# Shaping a nanobody against a Phytophthora RxLR effector

A tryptophan in a loop is the landmark of this site on a Phytophthora RxLR effector protein, with helices bordering it. The binder is a 121-residue nanobody. Every structure and binding effect described here is computed, not measured.

Target sequence: MKYWVSLKKSDKYVMEKLGLQGLQGQALRTHPKYKTLEKFWYKRESSELDDWFNEGLTLYGAWTRLKLDKVPSAQVMKTNEYKIYVHYVKKYDSMVYNFKNGIWQPPIEFGGTDAEIFAKVQVWAAANRPRWYVKEMLELDGLSKSELVANKFYKKFLDLTGKKP

Starting nanobody: QVQLVESGGGLVQAGGSLRLSCAASGFTISDYINHWYRQAPGKEREWVAAIYAGGGRTHYADSVKGRFTISRDNAKNTVYLQMNSLKPEDTAVYYCNVIRFPTMEDFEEYWGQGTQVTVSS

Structure prediction before any mutation:
């Protein structure tokens, strides 16, 4: 499996090597090797997201590339594209964090739409990101405590995590 | 043999223009994120501009937006920095840098030796 992603092996090839050829639906999902197939898909997706980063794709750029801006807000979190976006947010956050004291940092973009910004807030809350990181990503540095709690995105972060302002 | 060579620096009056070049050899420059940095005497090195791998998305420091333009010529394996409306505070040694993240947990990075830009008032 380690080399299947780098050699760009097809789903058909990988499924054949795992003994999954011809399986669909529940028969596929209950097979003992299904978790290995899921790992392959995740690693392939991760490799694509590394390319997006080297190409300079911002978080909102990824949202629009995945066409999540075309999905009604009530449905967006149910899409497979949303899961890919969440994966890219996690990788992007790690890069910003790793370079926080560097001369260069990955670009920080406030965001496009409320839906995209709230999606990032949910990822940061689930990852238990510190308040300074969330403030930096939301461009809220230098605000008073009252201004911070009045910000709908930061308030959502506090509500999700139970952190004090 | 991997090499980055900057050129095009010099002395220019405020309001003038200069074009810096960064020629790469030993690797394909469009596979990397290409940066320009600068360092004034007695100050820390600061980031100026980026042109990213592949499609050439660009990004600029606020202090140079609208005045500086980064570009790349893949056929010549060269990155440029067009500097317009120069100010005395732009005086620095300008460095070319390339970096690539084969995974987001690893990187390959190279630096040039720098070229002096001096902007007189």
């Amino acid at each position: 499996m380690k080399y299947w992603v780098s050699l760009k092996k097809s789903d058909k090839y990988v499924m054949e090597k795992l003994g999954l050829q011809g399986l669909q639906g529940q028969a596929l999902r209950t097979h003992p090797k299904y978790k290995t197939l899921e790992k392959f898909w995740y690693k392939r997706e991760s490799s694509e997201l590394d390319d997006w980063f080297n190409e300079g794709l911002t978080l909102y750029g990824a949202w629009t590339r995945l066409k999540l801006d075309k999905v009604p807000s009530a449905q967006v979190m149910k899409t497979n594209e949303y899961k890919i976006y969440v994966h890219y947010v996690k990788k992007y956050d790690s890069m910003v964090y790793n370079f926080k004291n560097g001369i260069w940092q990955p670009p920080i973009e406030f965001g496009g739409t409320d839906a995209e910004i709230f999606a990032k807030v949910q990822v940061w809350a689930a990852a238990n990101r510190p308040r300074w990181y969330v403030k930096e990503m939301l461009e809220l540095d230098g605000l008073s405590k009252s201004e911070l709690v009045a910000n709908k995105f930061y308030k959502k972060f506090l509500d999700l995590t139970g952190k004090k302002p | 043999q991997v090499q980055l060579v900057e050129s095009g620096g010099g002395l220019v009056q405020a309001g003038g223009s200069l074009r810096l070049s960064c020629a790469a050899s030993g690797f394909t420059i469009s596979d990397y994120i290409n940066h320009w940095y600068r360092q004034a005497p007695g100050k820390e090195r600061e980031w100026v501009a980026a042109i990213y791998a592949g499609g050439g998305r660009t990004h600029y420091a606020d202090s140079v937006k609208g005045r500086f333009t980064i570009s790349r010529d893949n056929a010549k394996n060269t990155v440029y920095l067009q500097m317009n409306s120069l100010k005395p505070e732009d005086t620095a040694v300008y460095y070319c840098n390339v970096i690539r993240f084969p995974t987001m947990e690893d990187f390959e990075e190279y630096w040039g030796q720098g070229t002096q830009v001096t902007v007189s008032s």

Numbering runs sequentially along each chain rather than following an antibody scheme. Mutations are always in the binder, and target residues are labelled as such. Each variant is built on and compared with the current lead, initially the starting nanobody.

## M104N

M104 in CDR3 lies against target D50, F53, K91 and M95. Does M104N leave predicted affinity intact?

Result: No, predicted affinity drops, and the lead stands. Asparagine keeps only target M95, probably because it is too short and polar to cover this helical patch.

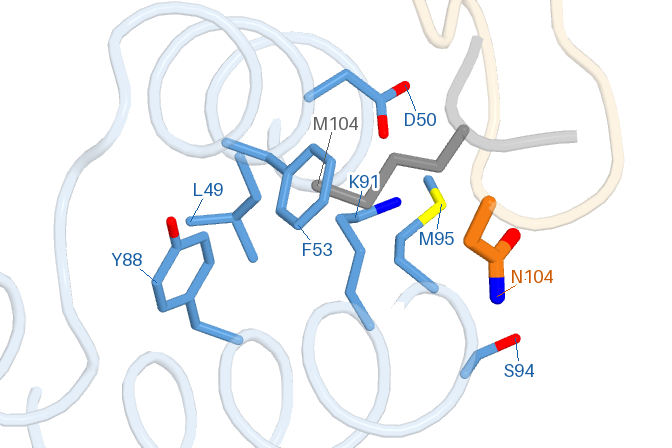
M104N near target D50, F53, K91 and M95, with the old side chain gray, the new one orange and target residues blue. The close-ups each come from a single predicted structure, whose polar contacts are dashed; some don't hold up in repeat predictions, and the text doesn't count them.

## Y52V, A53V, T103S

In CDR2, Y52 contacts target E55, G56 and P107, while A53 makes a backbone-to-backbone hydrogen bond with target N54. T103 in CDR3 grazes target D50. Keep, cut or indifferent?

Result: Cut; predicted binding worsens sharply. The variant cannot be placed reliably on the target. Losing the tyrosine ring or crowding position 53 could be responsible, but no mutation is isolated.

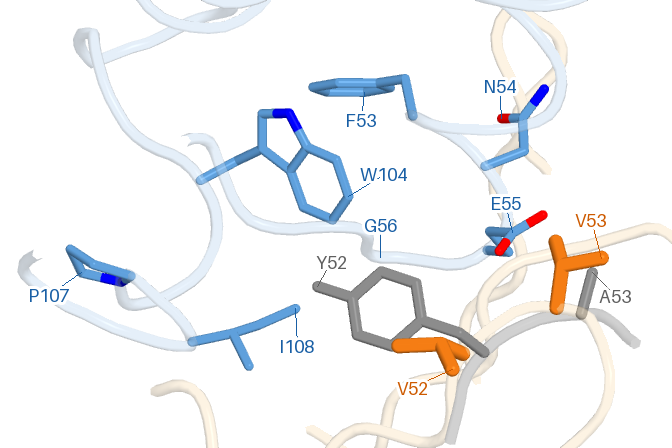
Y52V and A53V near target N54, E55, G56 and P107.

## R100P

R100 in CDR3 only brushes target N54. Is R100P a gain or a loss?

Result: Seemingly a large loss in predicted binding, with no dependable binding pose. Arginine offers little direct contact, so proline's constrained backbone may be distorting the loop that carries F101.

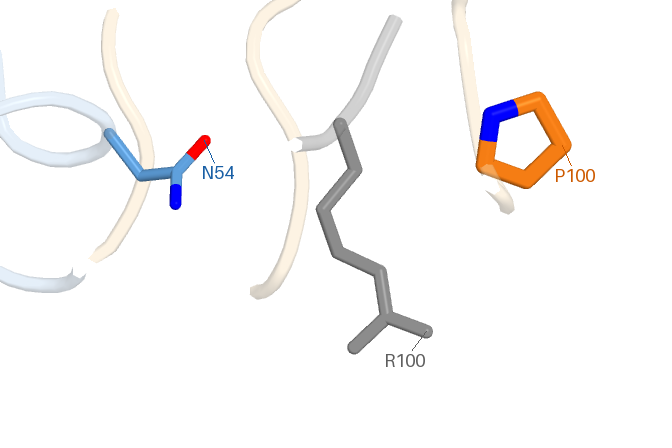
R100P overlaid on the current lead's pose, beside target N54.

## Y52G, A53L, F101H

Y52 and A53 meet the target around N54–G56. F101 in CDR3 nestles against target F53, M95 and F99, and its backbone hydrogen-bonds to target N54. How would these mutations change the interaction?

Result: They are predicted to weaken it greatly, leaving the pose uncertain. Removing one aromatic ring, making another polar and enlarging position 53 are all plausible causes.

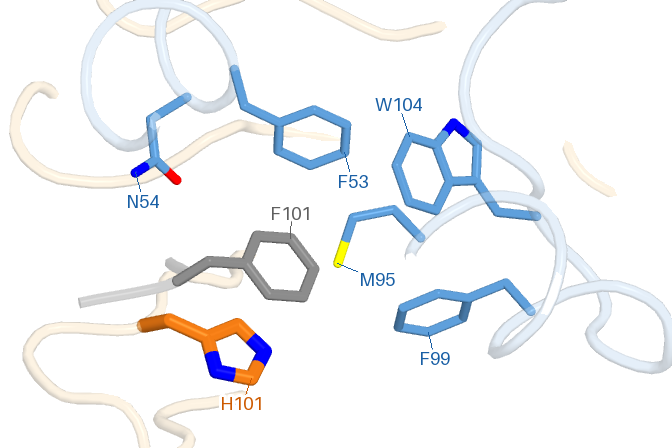
F101H overlaid on the current lead's pose, near target F53, N54, M95 and F99.

## H35R, R57Q, T103S

H35 in CDR1 touches target W104, R57 in CDR2 hydrogen-bonds to the backbone of target G56, and T103 skims target D50. Does affinity survive this trio?

Result: Yes, predicted affinity is about the same, so the lead stays. R35 hydrogen-bonds to the backbone of target I103, while Q57 and S103 make only faint contact. Gains and losses may be cancelling.

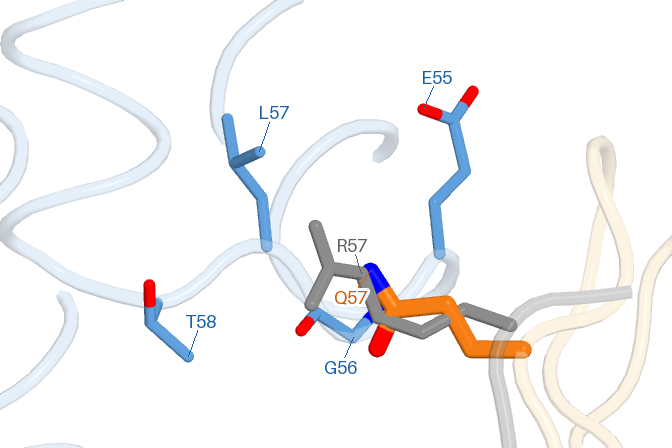
R57Q near target E55, G56, L57 and T58.

## H35M

H35 rests against target W104. What is the call on H35M: keep, cut or indifferent?

Result: Keep; predicted binding improves, and this variant becomes the current lead. Methionine touches the same tryptophan, so the contacts alone do not explain the gain. Its flexible, nonpolar chain may fit the indole ring better.

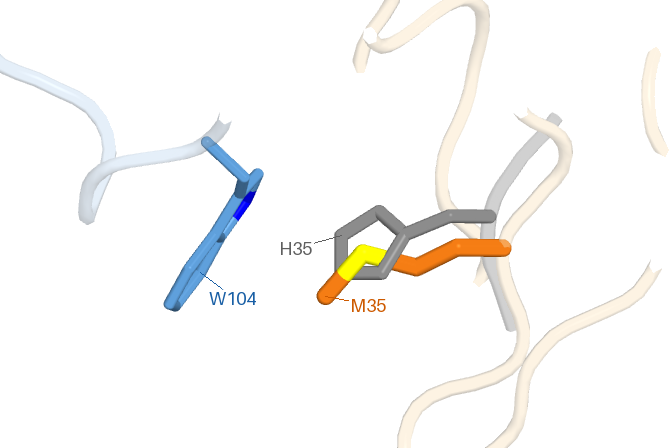
H35M beside target W104.

## I33L

I33 in CDR1 sits against target N54. Is its isomer, leucine, a gain or a loss?

Result: Seemingly a large loss in predicted binding, and no convincing pose emerges. Size and hydrophobicity hardly change, which suggests that isoleucine's branch close to the backbone matters.

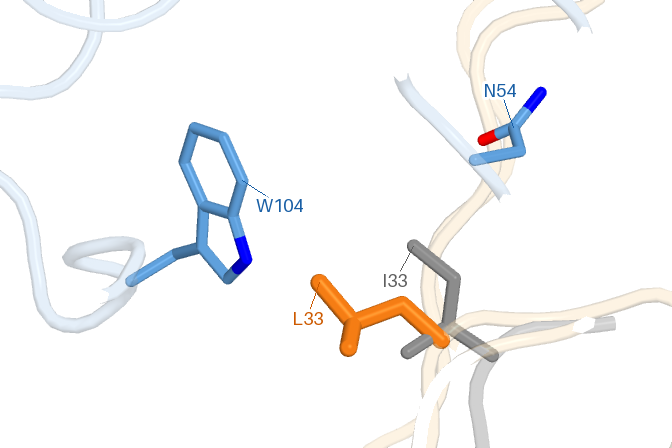
I33L near target N54 and W104.

## I33M

The current lead retains I33 and its contact with target N54. How would methionine change the interaction?

Result: It would weaken predicted binding substantially, so I33 stays. Methionine reaches target F53 and W104 as well as N54, but extra contacts do not guarantee a better fit. Like leucine, it lacks isoleucine's beta branch.

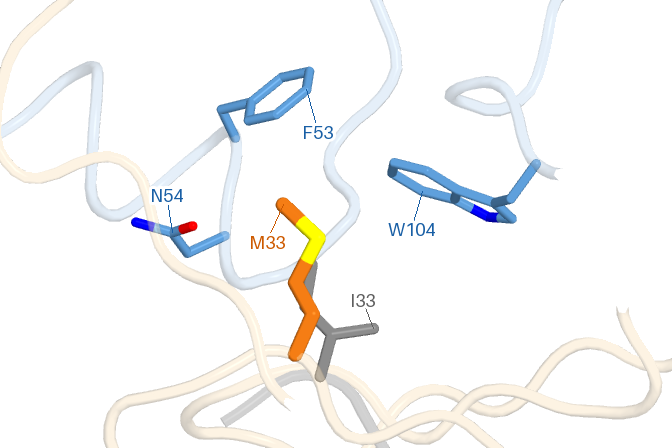
I33M near target F53, N54 and W104.

## Y52F, A53R, I99A

Y52 now spans target N54–G56, W104 and P107, and A53 pairs with the backbone of target N54. I99 in CDR3 has no consistent target contact. Do these mutations leave affinity intact?

Result: No, predicted affinity falls steeply. R53 keeps the backbone bond and adds a salt bridge to target D51, but F52 loses target W104 and I33 loses target N54. Disturbed packing may outweigh the new charge pair.

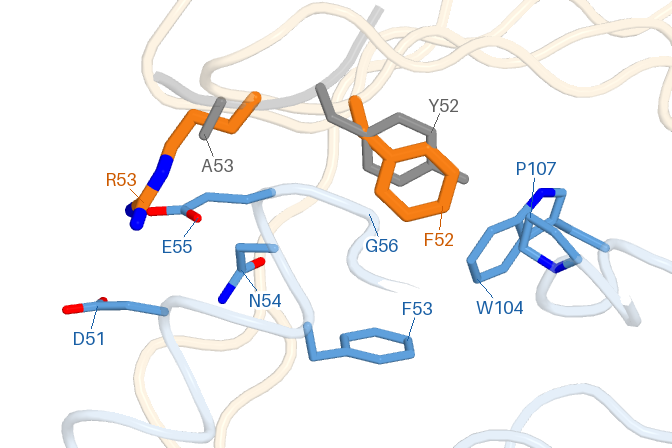
Y52F and A53R near target D51, N54, G56 and W104.

## R57I

R57 touches target G56 and hydrogen-bonds to its backbone. Keep R57I, cut it, or indifferent?

Result: Indifferent; predicted binding is flat, and R57 stays. Isoleucine gives up the bond and merely grazes target E55–L57. As the variant with Q57 also suggests, that bond seems dispensable.

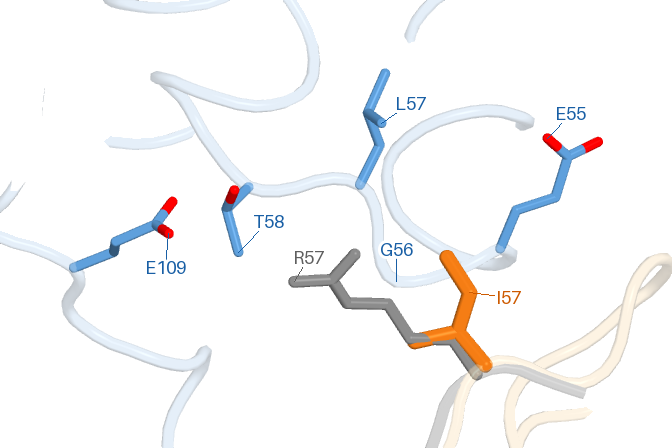
R57I near target E55, G56 and L57.

## H59Y

H59 in CDR2 leans on target P107. Is H59Y a gain or a loss?

Result: Seemingly a gain in predicted binding, and the variant takes over as the current lead. Tyrosine keeps the proline contact and hydrogen-bonds to the backbone of target G56, probably thanks to its longer reach. R57 gains a bond to the backbone of target E55, and the backbone of M104 bonds to target D50.

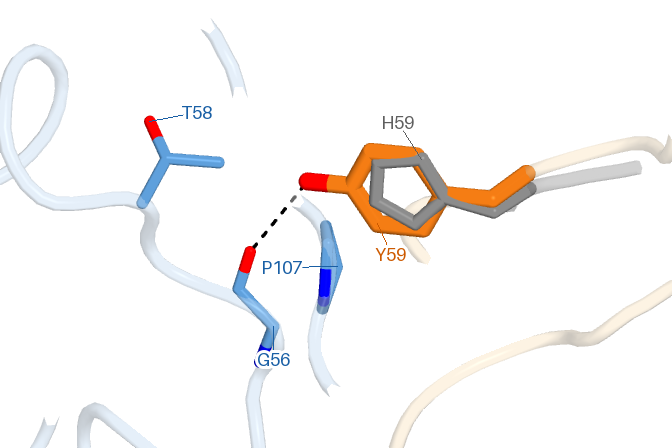
H59Y near target G56, T58 and P107.

## R100Y

R100 makes only glancing contact with target N54. How would R100Y change the interaction?

Result: It likely would not change predicted binding, and the lead stands. Tyrosine lies more fully against target N54, but the hydrogen bonds from Y52 to target W104 and from M104 to target D50 disappear, perhaps offsetting this. Its tolerance supports a backbone explanation for R100P.

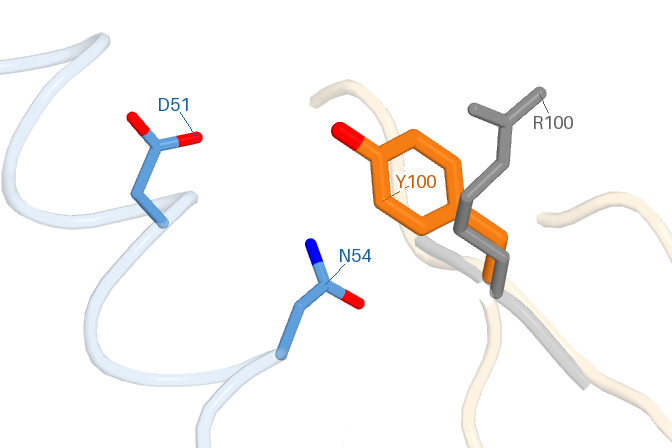
R100Y near target D51 and N54.

## Y59V

Y59 bonds to the backbone of target G56 and contacts target P107. Is affinity intact with valine?

Result: No, predicted affinity drops markedly, so Y59 stays. Valine makes no lasting target contact. It appears too short to reach the proline that both histidine and tyrosine touch.

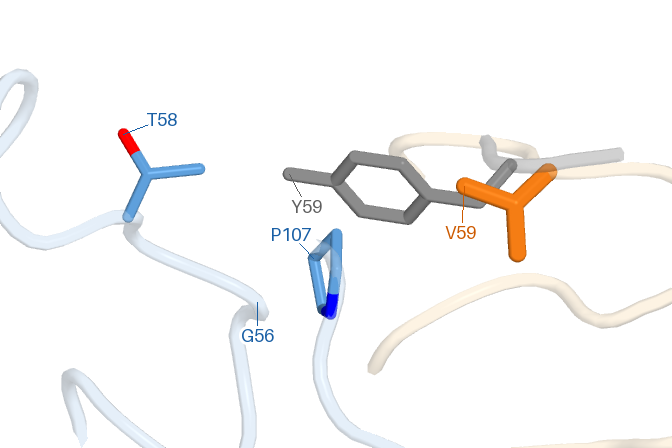
Y59V near target G56, T58 and P107.

## M35N, I99M, F107R

M35 contacts target W104, whereas I99 and F107 in CDR3 have no stable target partners. Keep, cut or indifferent?

Result: Keep; predicted binding improves, and all three mutations enter the current lead. N35 only skims target W104, M99 now lies against it, and R107 meets target F99. Methionine may be covering the tryptophan from a better position, although no mutation can take sole credit.

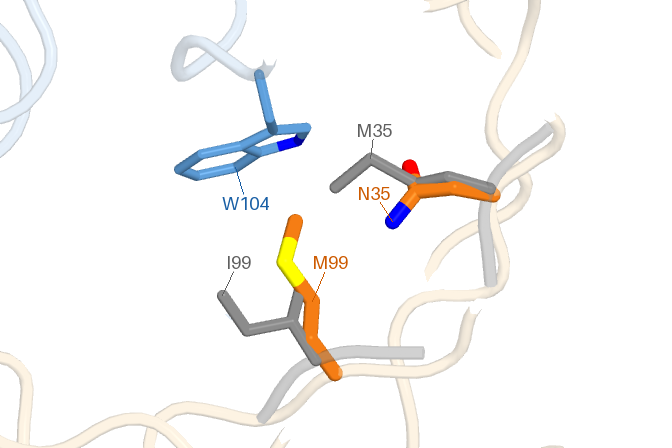
M35N and I99M beside target W104.

## Y59V, F101H, R107G

Y59 engages target G56, T58 and P107. F101 touches target F53, M95, F99 and W104, and R107 touches target F99. Is changing all three a gain or a loss?

Result: Seemingly a large loss in predicted binding, and the pose shifts. H101 hydrogen-bonds to target D50 but leaves target F99 and W104. V59 scarcely reaches target P107, and G107 loses contact. Y59V is costly on its own, so the others' share is unclear.

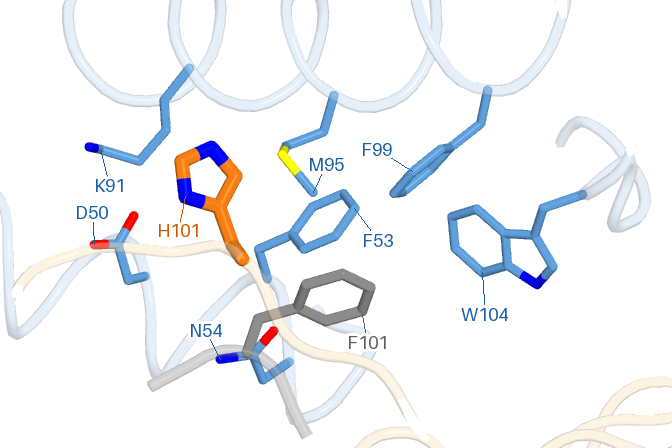
F101H near target D50, F53, M95, F99 and W104.

## What this target wants from a binder

The best design carries H35N, H59Y, I99M and F107R. It is predicted to bind far better than the starting nanobody, with a confidently modelled interface.

Final sequence: QVQLVESGGGLVQAGGSLRLSCAASGFTISDYINNWYRQAPGKEREWVAAIYAGGGRTYYADSVKGRFTISRDNAKNTVYLQMNSLKPEDTAVYYCNVMRFPTMEDREEYWGQGTQVTVSS

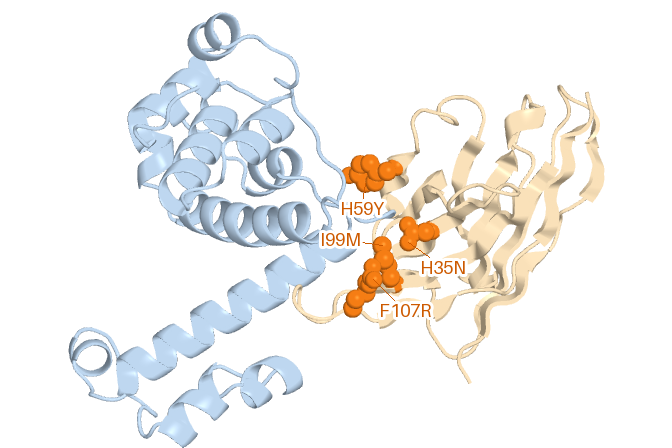
The final complex, with the target pale blue, the binder pale orange and side chains that differ from the start as orange spheres.

The predictions favor nonpolar cover for the target's helical patch around F53 and M95, supplied by binder M104 and F101. They also favor a methionine beside target W104, from binder position 35 or, in the best design, 99. Binder R107 rests on target F99, and framework Y37 and R45 on target I103.

Along target N54–G56 and P107, the predictions favor isoleucine at binder position 33 and tyrosine at 59, which combines ring packing with a hydrogen bond to the target backbone. Binder Y52, A53 and F101 look worth preserving, although they are only ever changed in groups. Positions 57 and 100 seem more forgiving.

The predictions argue against asparagine at binder position 104, valine at 59, proline at 100, and leucine or methionine at 33. An added salt bridge or a wider footprint does not by itself mean stronger predicted binding.